Designing a nanobody against the phosphocarrier protein HPr

The target is HPr from Microbacteriaceae: MTRASQTVVVVNPSGLHARPATELSRLAGSLESSVQIAARGRSVNGASVLGVMSLGIGRGDEIEVTCDGPTADIDLDTLITAVESGLGESLS

The starting nanobody, numbered sequentially along its chain, is: QVQLQESGGGLVQAGGSLRLSCAVSGIIADDYVMYWYRQAPGKQRELVAIIVNENVIAYADSAKGRFTISRDNTKNTVYLQMDNLKPEDTAVYYCNARDIDNNYWGQGTQVTVSS

Here is the predicted structure of the unmutated complex.
Amino acid sequence: MTRASQTVVVVNPSGLHARPATELSRLAGSLESSVQIAARGRSVNGASVLGVMSLGIGRGDEIEVTCDGPTADIDLDTLITAVESGLGESLS
Amino acid sequence: QVQLQESGGGLVQAGGSLRLSCAVSGIIADDYVMYWYRQAPGKQRELVAIIVNENVIAYADSAKGRFTISRDNTKNTVYLQMDNLKPEDTAVYYCNARDIDNNYWGQGTQVTVSS
Repeated sequence: MTRASQTVVVVNPSGLHARPATELSRLAGSLESSVQIAARGRSVNGASVLGVMSLGIGRGDEIEVTCDGPTADIDLDTLITAVESGLGESLS
Repeated sequence: QVQLQESGGGLVQAGGSLRLSCAVSGIIADDYVMYWYRQAPGKQRELVAIIVNENVIAYADSAKGRFTISRDNTKNTVYLQMDNLKPEDTAVYYCNARDIDNNYWGQGTQVTVSS
């Protein structure tokens, strides 16, 4: 079993509000790895939209993404790229 | 019925190129995370590439710089362009579609790279 973890800055103008939180959780639930999202001393299931929203993440906040499973490294890269790309929101 | 049908495999010389196709029916590929896996004889299946959308793509280290995953939504088809092929790329290549509730697999296509 492989575990991989990395921090990433949320770039969304309104943080991880309903739309980007839904996209992040949809992606996390579709990956082979189990995914945890941590911030502010709390950790939640990445596949839970309500869990992710409960973290109260705003623009410029860091989150820690942890993947656990046989494909954790590539799944982590996927999630980090998705967060850096704005989770389906325009960044300009 | 959901079907994932791989094609485009075959025998190729080292240094050559192949393009694999995964024709998807019964679901819309754009609604799923799409994967390519491969399994060589006597080895465990390994993840090669992931496409979520045109901006979110990831590769295993063994594929970076040589393989390109893409999707054509008008044909509901996912591709794997494989360039500069090496004998260690010899494997059965599988297409996989995944969402939170579903995990669909194709039957695989054989790729054989000769030296």

All structures and binding effects described here are computed, and none is measured.

1. The binder's Tyr59, in CDR2, only grazes the target's Ile74. Where does changing tyrosine 59 to glutamine leave it relative to the starting design? Behind, in the prediction, so the starting sequence remains the working design. The variant has no reliable docked position. So faint a contact hardly explains the loss, though the aromatic ring may help support the binder's own structure.

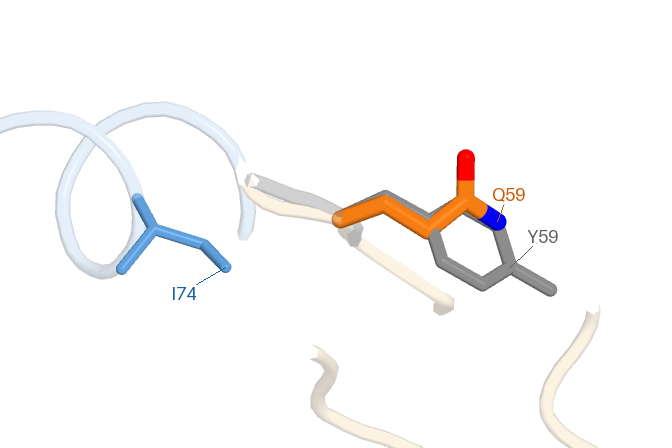
Tyrosine 59 to glutamine beside the target's Ile74, with the old side chain gray, the new one orange and target residues blue. Here and below, any dashes link polar atoms that lie close in one sampled model; some don't hold up in repeat predictions, and the text doesn't count them.

2. In CDR3, Ile100 rests against the target's Gly29. How does binding shift, if at all, with isoleucine 100 to proline? It is predicted to shift sharply upward, and Pro100 enters the working design. Proline keeps Gly29 and also meets the target's Arg26. Its compact ring probably fits close to the helix where glycine leaves room, and it may also stiffen the loop.

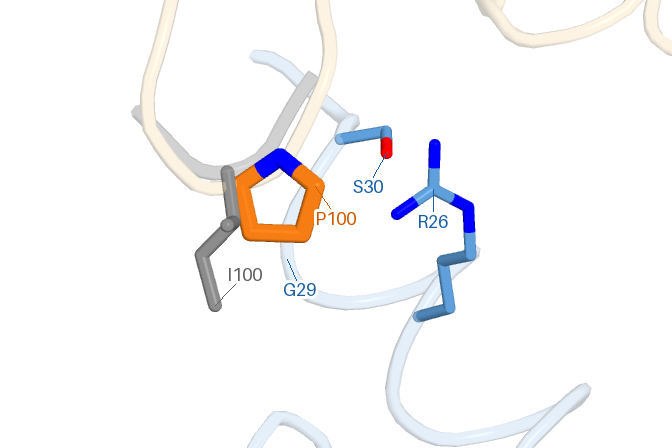
Isoleucine 100 to proline, with the target's Arg26, Gly29 and Ser30.

3. The binder's Ile50, in CDR2, leans on the target's Ile74. What verdict does isoleucine 50 to valine earn? Neutral: computed binding is about flat, and Ile50 stays. The shorter valine just brushes the target's Ile74 and Thr78, which suggests that a little hydrophobic packing can be spared here.

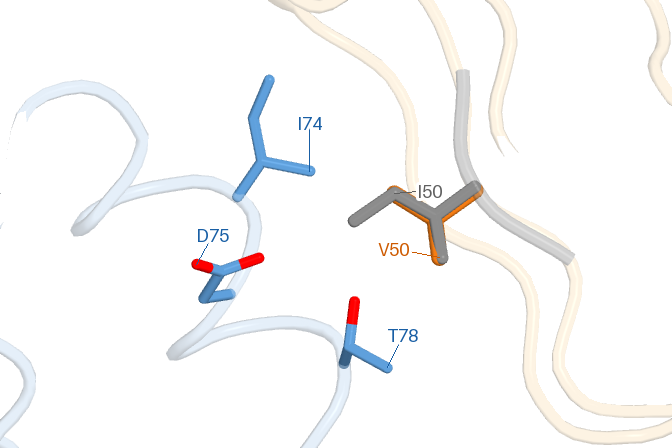
Isoleucine 50 to valine, with the target's Ile74, Asp75 and Thr78.

4. Ile50 contacts the target's Ile74, and Pro100 its Arg26 and Gly29. How does combining isoleucine 50 to phenylalanine with proline 100 to tryptophan stack up against the working design? It is predicted to fall behind, and neither is kept. Phe50 reaches the target's Leu31, Ile74 and Thr78. Trp100 lies against Ser25 and Arg26 and hydrogen-bonds to the backbone of Ser25 and Ala47. The binder's Val56, however, loses Thr78 and Thr81. The added bulk may unseat CDR2, but neither substitution can be blamed individually.

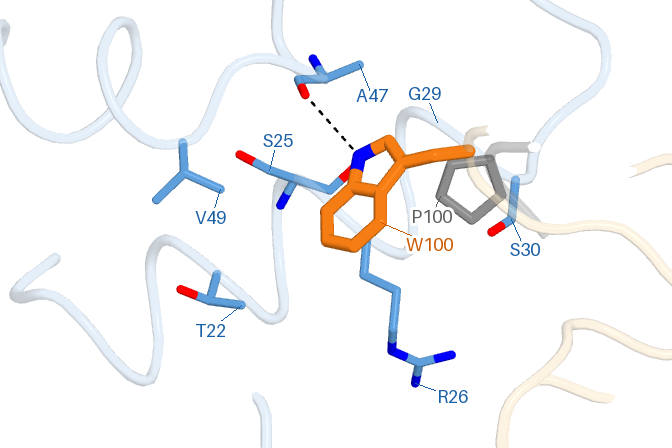
Proline 100 to tryptophan, with target residues including Ser25, Arg26, Gly29 and Ala47.

5. The binder's Ala29, in CDR1, has no lasting contact with the target. Does alanine 29 to isoleucine disrupt association? No, predicted association is strongly promoted, and Ile29 joins the working design. Isoleucine makes no steady target contact either, so the interface does not explain the gain. A larger hydrophobic side chain might help hold CDR1 in a useful shape.

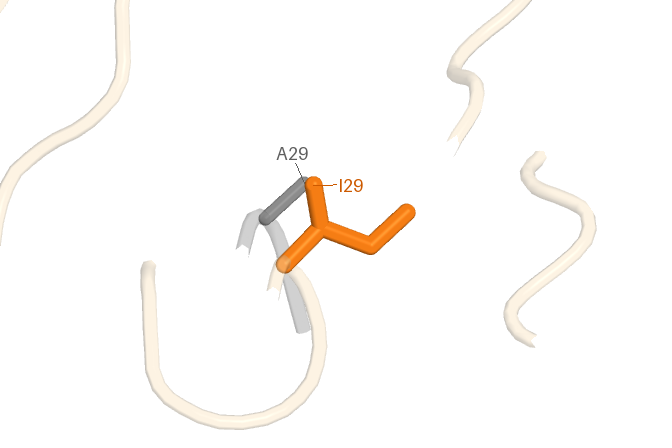
Alanine 29 to isoleucine, with no target residue near enough to draw.

6. Val56, in CDR2, nestles against Thr78, Thr81 and Ala82 on a target helix. If a variant with valine 56 to alanine were built, would it beat the working design? Probably not; it is predicted to fall far short, and Val56 stays. No dependable binding arrangement emerges. Alanine's lone methyl group is probably too small to fill the space that valine occupies.

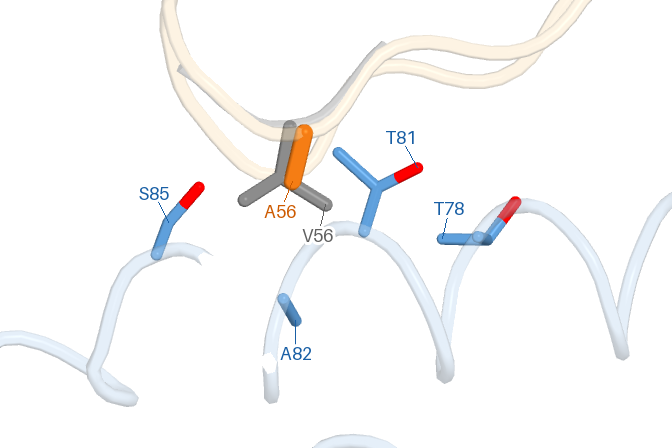
Valine 56 to alanine, with the target's Thr78, Thr81, Ala82 and Ser85.

7. With Val56 still on the target's Thr78, Thr81 and Ala82, where does valine 56 to asparagine stand? Behind the working design in predicted binding, so it is dropped. Asn56 touches both threonines and hydrogen-bonds to the Thr78 backbone, but misses Ala82. Elsewhere, the binder's Ala58 loses Thr78 while its Arg98 gains Ser30. A polar bond seems a poor exchange for valine's close nonpolar fit.

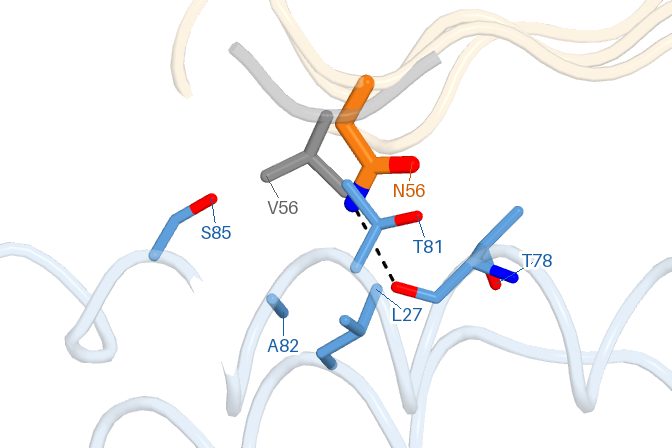
Valine 56 to asparagine, with target residues including Thr78, Thr81 and Ala82.

8. Asp31, in CDR1, hydrogen-bonds through its backbone to the target's Arg26. Does binding move with aspartate 31 to methionine? The prediction shows no real shift, and Asp31 is retained. Methionine makes the same bond. Because the binder contributes its main chain here, the side chain and its negative charge appear to matter little.

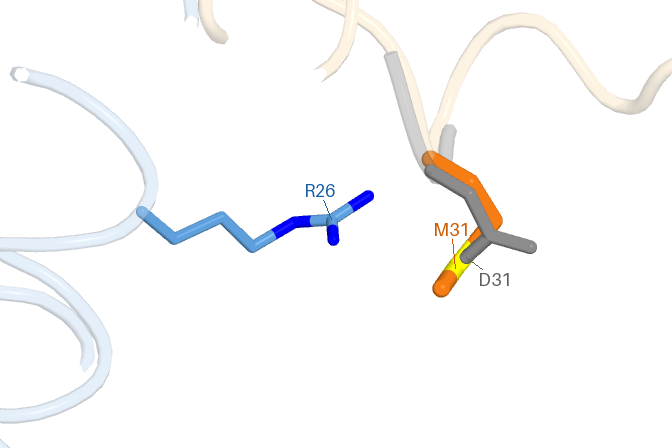
Aspartate 31 to methionine, with the target's Arg26.

9. Arg98, in CDR3, lies against the target's Glu32. What is the verdict on arginine 98 to histidine? Very unfavourable: computed binding drops steeply, and Arg98 stays. His98 touches the target's Ser30 and hydrogen-bonds to its backbone, but no longer reaches Glu32. Histidine is shorter and mostly uncharged, so it probably cannot complement the acidic glutamate as arginine does.

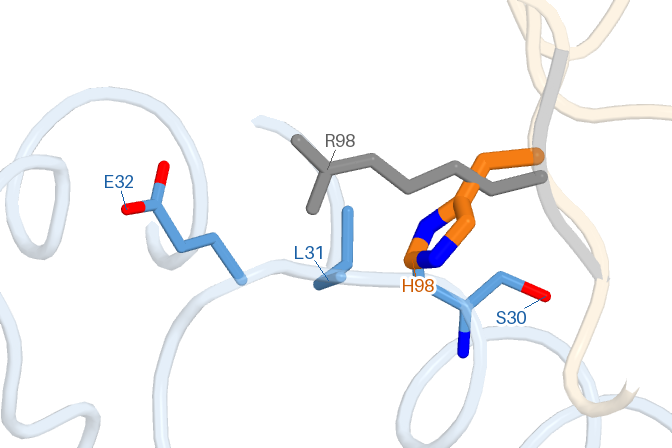
Arginine 98 to histidine, with the target's Ser30, Leu31 and Glu32.

10. Starting again from Arg98 against the target's Glu32, how does arginine 98 to methionine compare with the working design? It comes out far behind in the prediction and is set aside. Met98 settles on the target's Ser30 and gives up Glu32. A long, flexible side chain is apparently not enough, and the losses with both methionine and histidine point to arginine's positively charged tip.

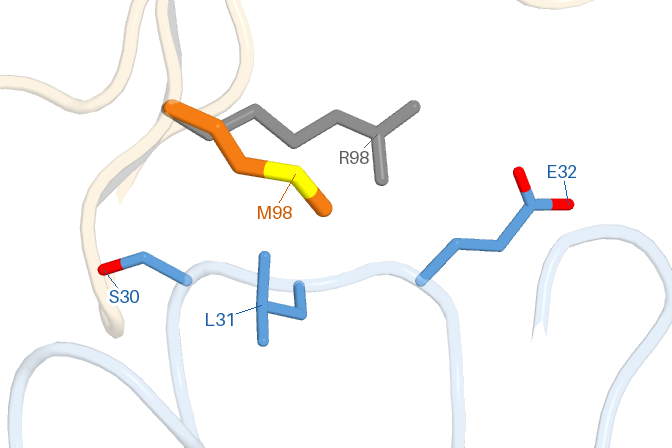
Arginine 98 to methionine, with the target's Ser30, Leu31 and Glu32.

11. In CDR2, Val52 sits on the target's Leu27, while Tyr59 skims Ile74. Do valine 52 to aspartate and tyrosine 59 to arginine together disrupt association? Yes, severely in the model, and both are discarded. The variant cannot be placed on the target with confidence. Burying a charge against leucine is likely to be costly, but replacing Tyr59 also hurt in the first trial, so either substitution could be responsible.

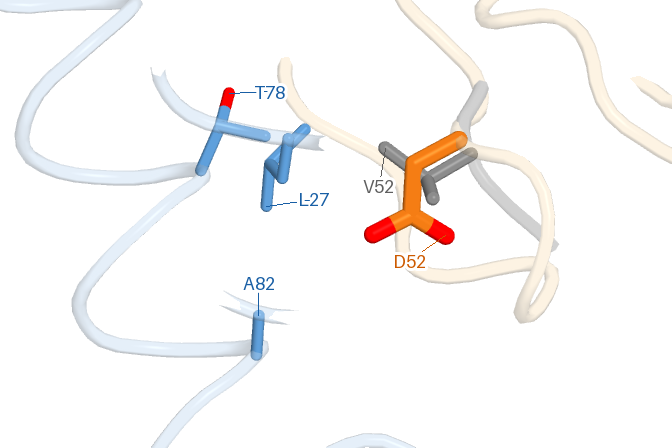
Valine 52 to aspartate, laid onto the earlier design's pose, with the target's Leu27, Thr78 and Ala82.

12. Asn55, in CDR2, makes only glancing contact with the target's Thr81 and Ser85. Would asparagine 55 to lysine beat the working design? Probably not; the two are predicted to be about even, and Asn55 stays. Lysine brushes the same residues just as lightly. The position seems to lie at the rim of the interface, where a charge can remain in water.

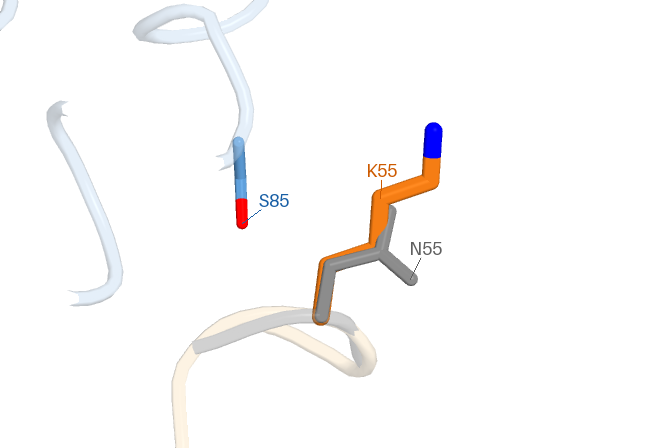
Asparagine 55 to lysine, with the target's Ser85.

13. Ala58, in CDR2, fits against the target's Thr78. Where does alanine 58 to isoleucine place the binder? Far behind the working design in computed binding, so Ala58 remains. Ile58 touches the target's Ile74, Asp77 and Thr78, but the binder's Val56 loses Thr78. The branched side chain probably wedges the surfaces apart, widening its own contact at its neighbour's expense.

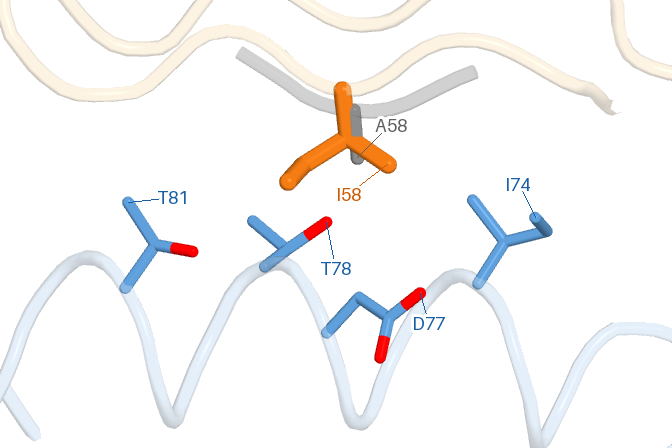
Alanine 58 to isoleucine, with the target's Ile74, Asp77, Thr78 and Thr81.

14. Tyr59 lightly touches the target's Ile74, and Pro100 rests on its Arg26 and Gly29. How does binding shift with tyrosine 59 to phenylalanine plus proline 100 to aspartate? It is predicted to shift far downward, and neither is adopted. No convincing bound position is found. Aspartate might seem a natural partner for Arg26, but it sacrifices proline's rigidity and nonpolar ring. The missing tyrosine hydroxyl could also matter, and this trial cannot separate the two.

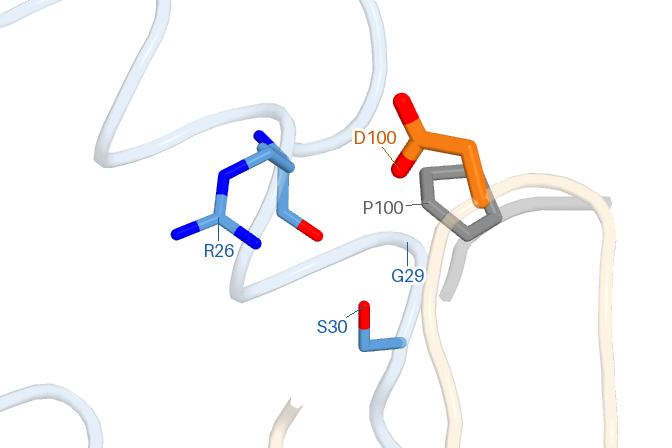
Proline 100 to aspartate, with the target's Arg26, Gly29 and Ser30.

15. Val56 lies against the target's Thr78, Thr81 and Ala82. What verdict goes to valine 56 to isoleucine? Strongly unfavourable in the prediction, so valine is kept. Ile56 touches the same residues, and the binder's Arg98 gains Ser30, so the contacts do not account for the drop. Taken with alanine and asparagine, the result suggests a site particular about size and shape, where even one extra carbon is unwelcome.

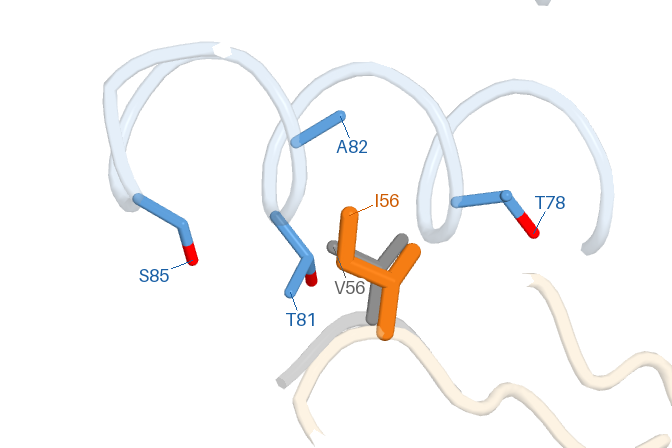
Valine 56 to isoleucine, with the target's Thr78, Thr81, Ala82 and Ser85.

16. Tyr35, in CDR1, hydrogen-bonds to the backbone of the target's Ser30, and Asn55 grazes Thr81 and Ser85. How does tyrosine 35 to lysine with asparagine 55 to leucine measure up? Far ahead in predicted binding, and both enter the working design. Lys35 preserves the Ser30 bond, while Leu55 just brushes Thr81. Elsewhere, the binder's Ala58 gains Asp77, its framework Ala60 gains Ile74, and its Arg98 gains Ser30. Lysine may suit the nearby acidic Glu32 and let the surfaces settle closer, but the credit belongs to the pair.

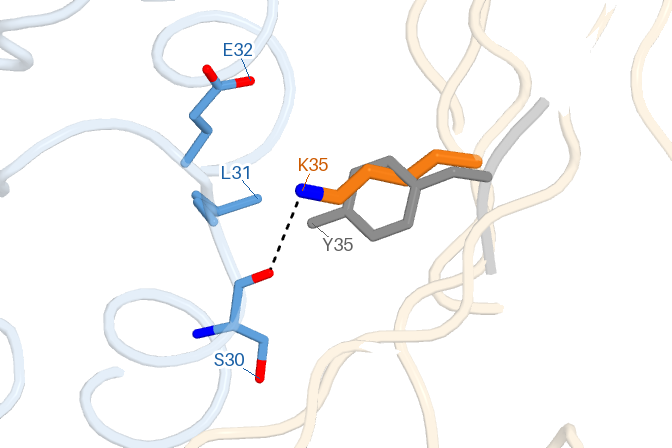
Tyrosine 35 to lysine, with the target's Ser30, Leu31 and Glu32.

17. Ile50 now contacts both Ile74 and Thr78 of the target. Does isoleucine 50 to leucine disrupt association? No, modelled association is essentially unaffected, and Ile50 stays. Leucine keeps the same partners. As the valine trial also suggests, this patch seems to accept aliphatic side chains of modest size with little regard for their branching.

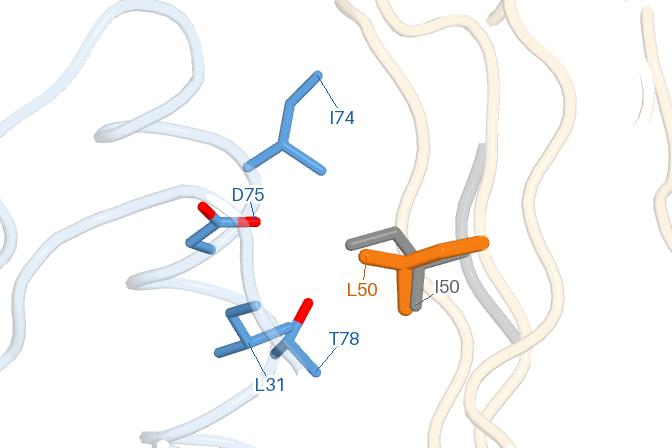
Isoleucine 50 to leucine, with the target's Leu31, Ile74, Asp75 and Thr78.

18. In CDR1, Ile28 has no persistent target contact, and Lys35 bonds to the backbone of the target's Ser30. Would isoleucine 28 to phenylalanine with lysine 35 to tyrosine outdo the working design? Probably not; it is predicted to fall short, and neither is kept. Phe28 also lacks steady contact and Tyr35 maintains the Ser30 bond, but the binder's Ala58 loses Asp77. This fits the idea that lysine allows closer seating, although an indirect effect of Phe28 cannot be excluded.

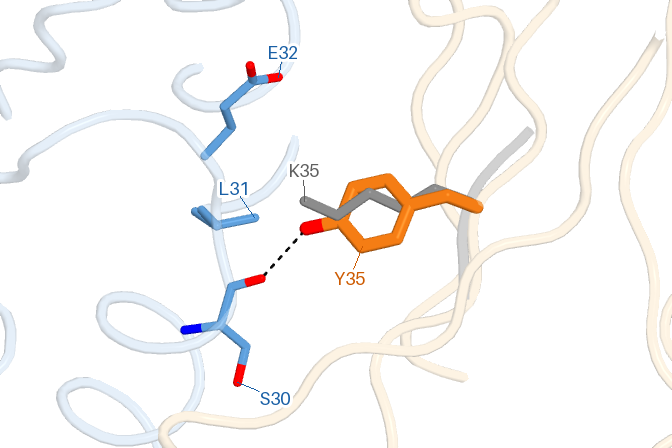
Lysine 35 to tyrosine, with the target's Ser30, Leu31 and Glu32.

The best design overall carries Ile29, Lys35, Leu55 and Pro100. It is predicted to bind far better than the starting nanobody, with a confidently modelled interface. Its sequence is: QVQLQESGGGLVQAGGSLRLSCAVSGIIIDDYVMKWYRQAPGKQRELVAIIVNELVIAYADSAKGRFTISRDNTKNTVYLQMDNLKPEDTAVYYCNARDPDNNYWGQGTQVTVSS

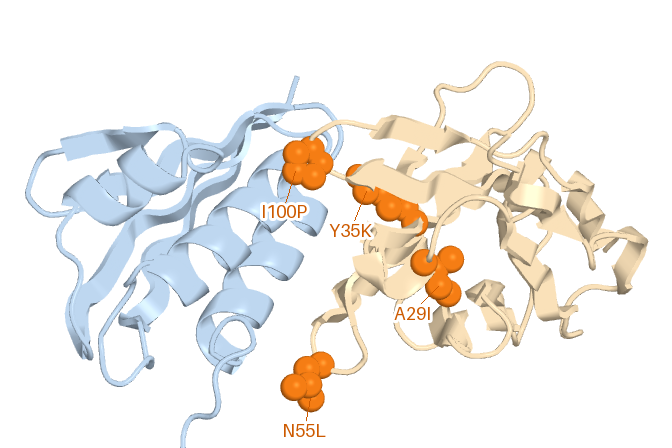
The final complex, with the target pale blue, the binder pale orange and the side chains that differ from the start as orange spheres.

The predictions favor a binder that spans two helical stretches of HPr. Along the target's Arg26 to Ser30 and the adjoining loop, they favor compact, rigid proline at binder position 100 and arginine at 98. Hydrogen bonds run from the backbone of the binder's Asp31 to Arg26, from Lys35 to the Ser30 backbone, and from framework Tyr37 to Glu32. The binder's Val33 and Val52 add nonpolar contact with Ser30 and Leu27, respectively.

Along the target's Ile74 to Ala82, the predictions favor closely fitted nonpolar side chains: valine at binder position 56, small alanine at 58, and isoleucine, leucine or valine at 50. The binder's Leu47 and Ala60 also cover Ile74. Ile29 is favored despite making no steady contact, while Lys35 and Leu55 are supported as a pair.

The predictions argue against enlarging position 58, replacing Arg98 with histidine or methionine, and making position 56 smaller, larger or polar. Tyr59 is best left alone, since every variant lacking it fares worse. Aspartate at 52 or 100 and bulky aromatics at 50 or 100 also warrant caution, though each appears only alongside another substitution. Above all, the predictions favor keeping Val56 seated on its helix over adding contacts that displace it.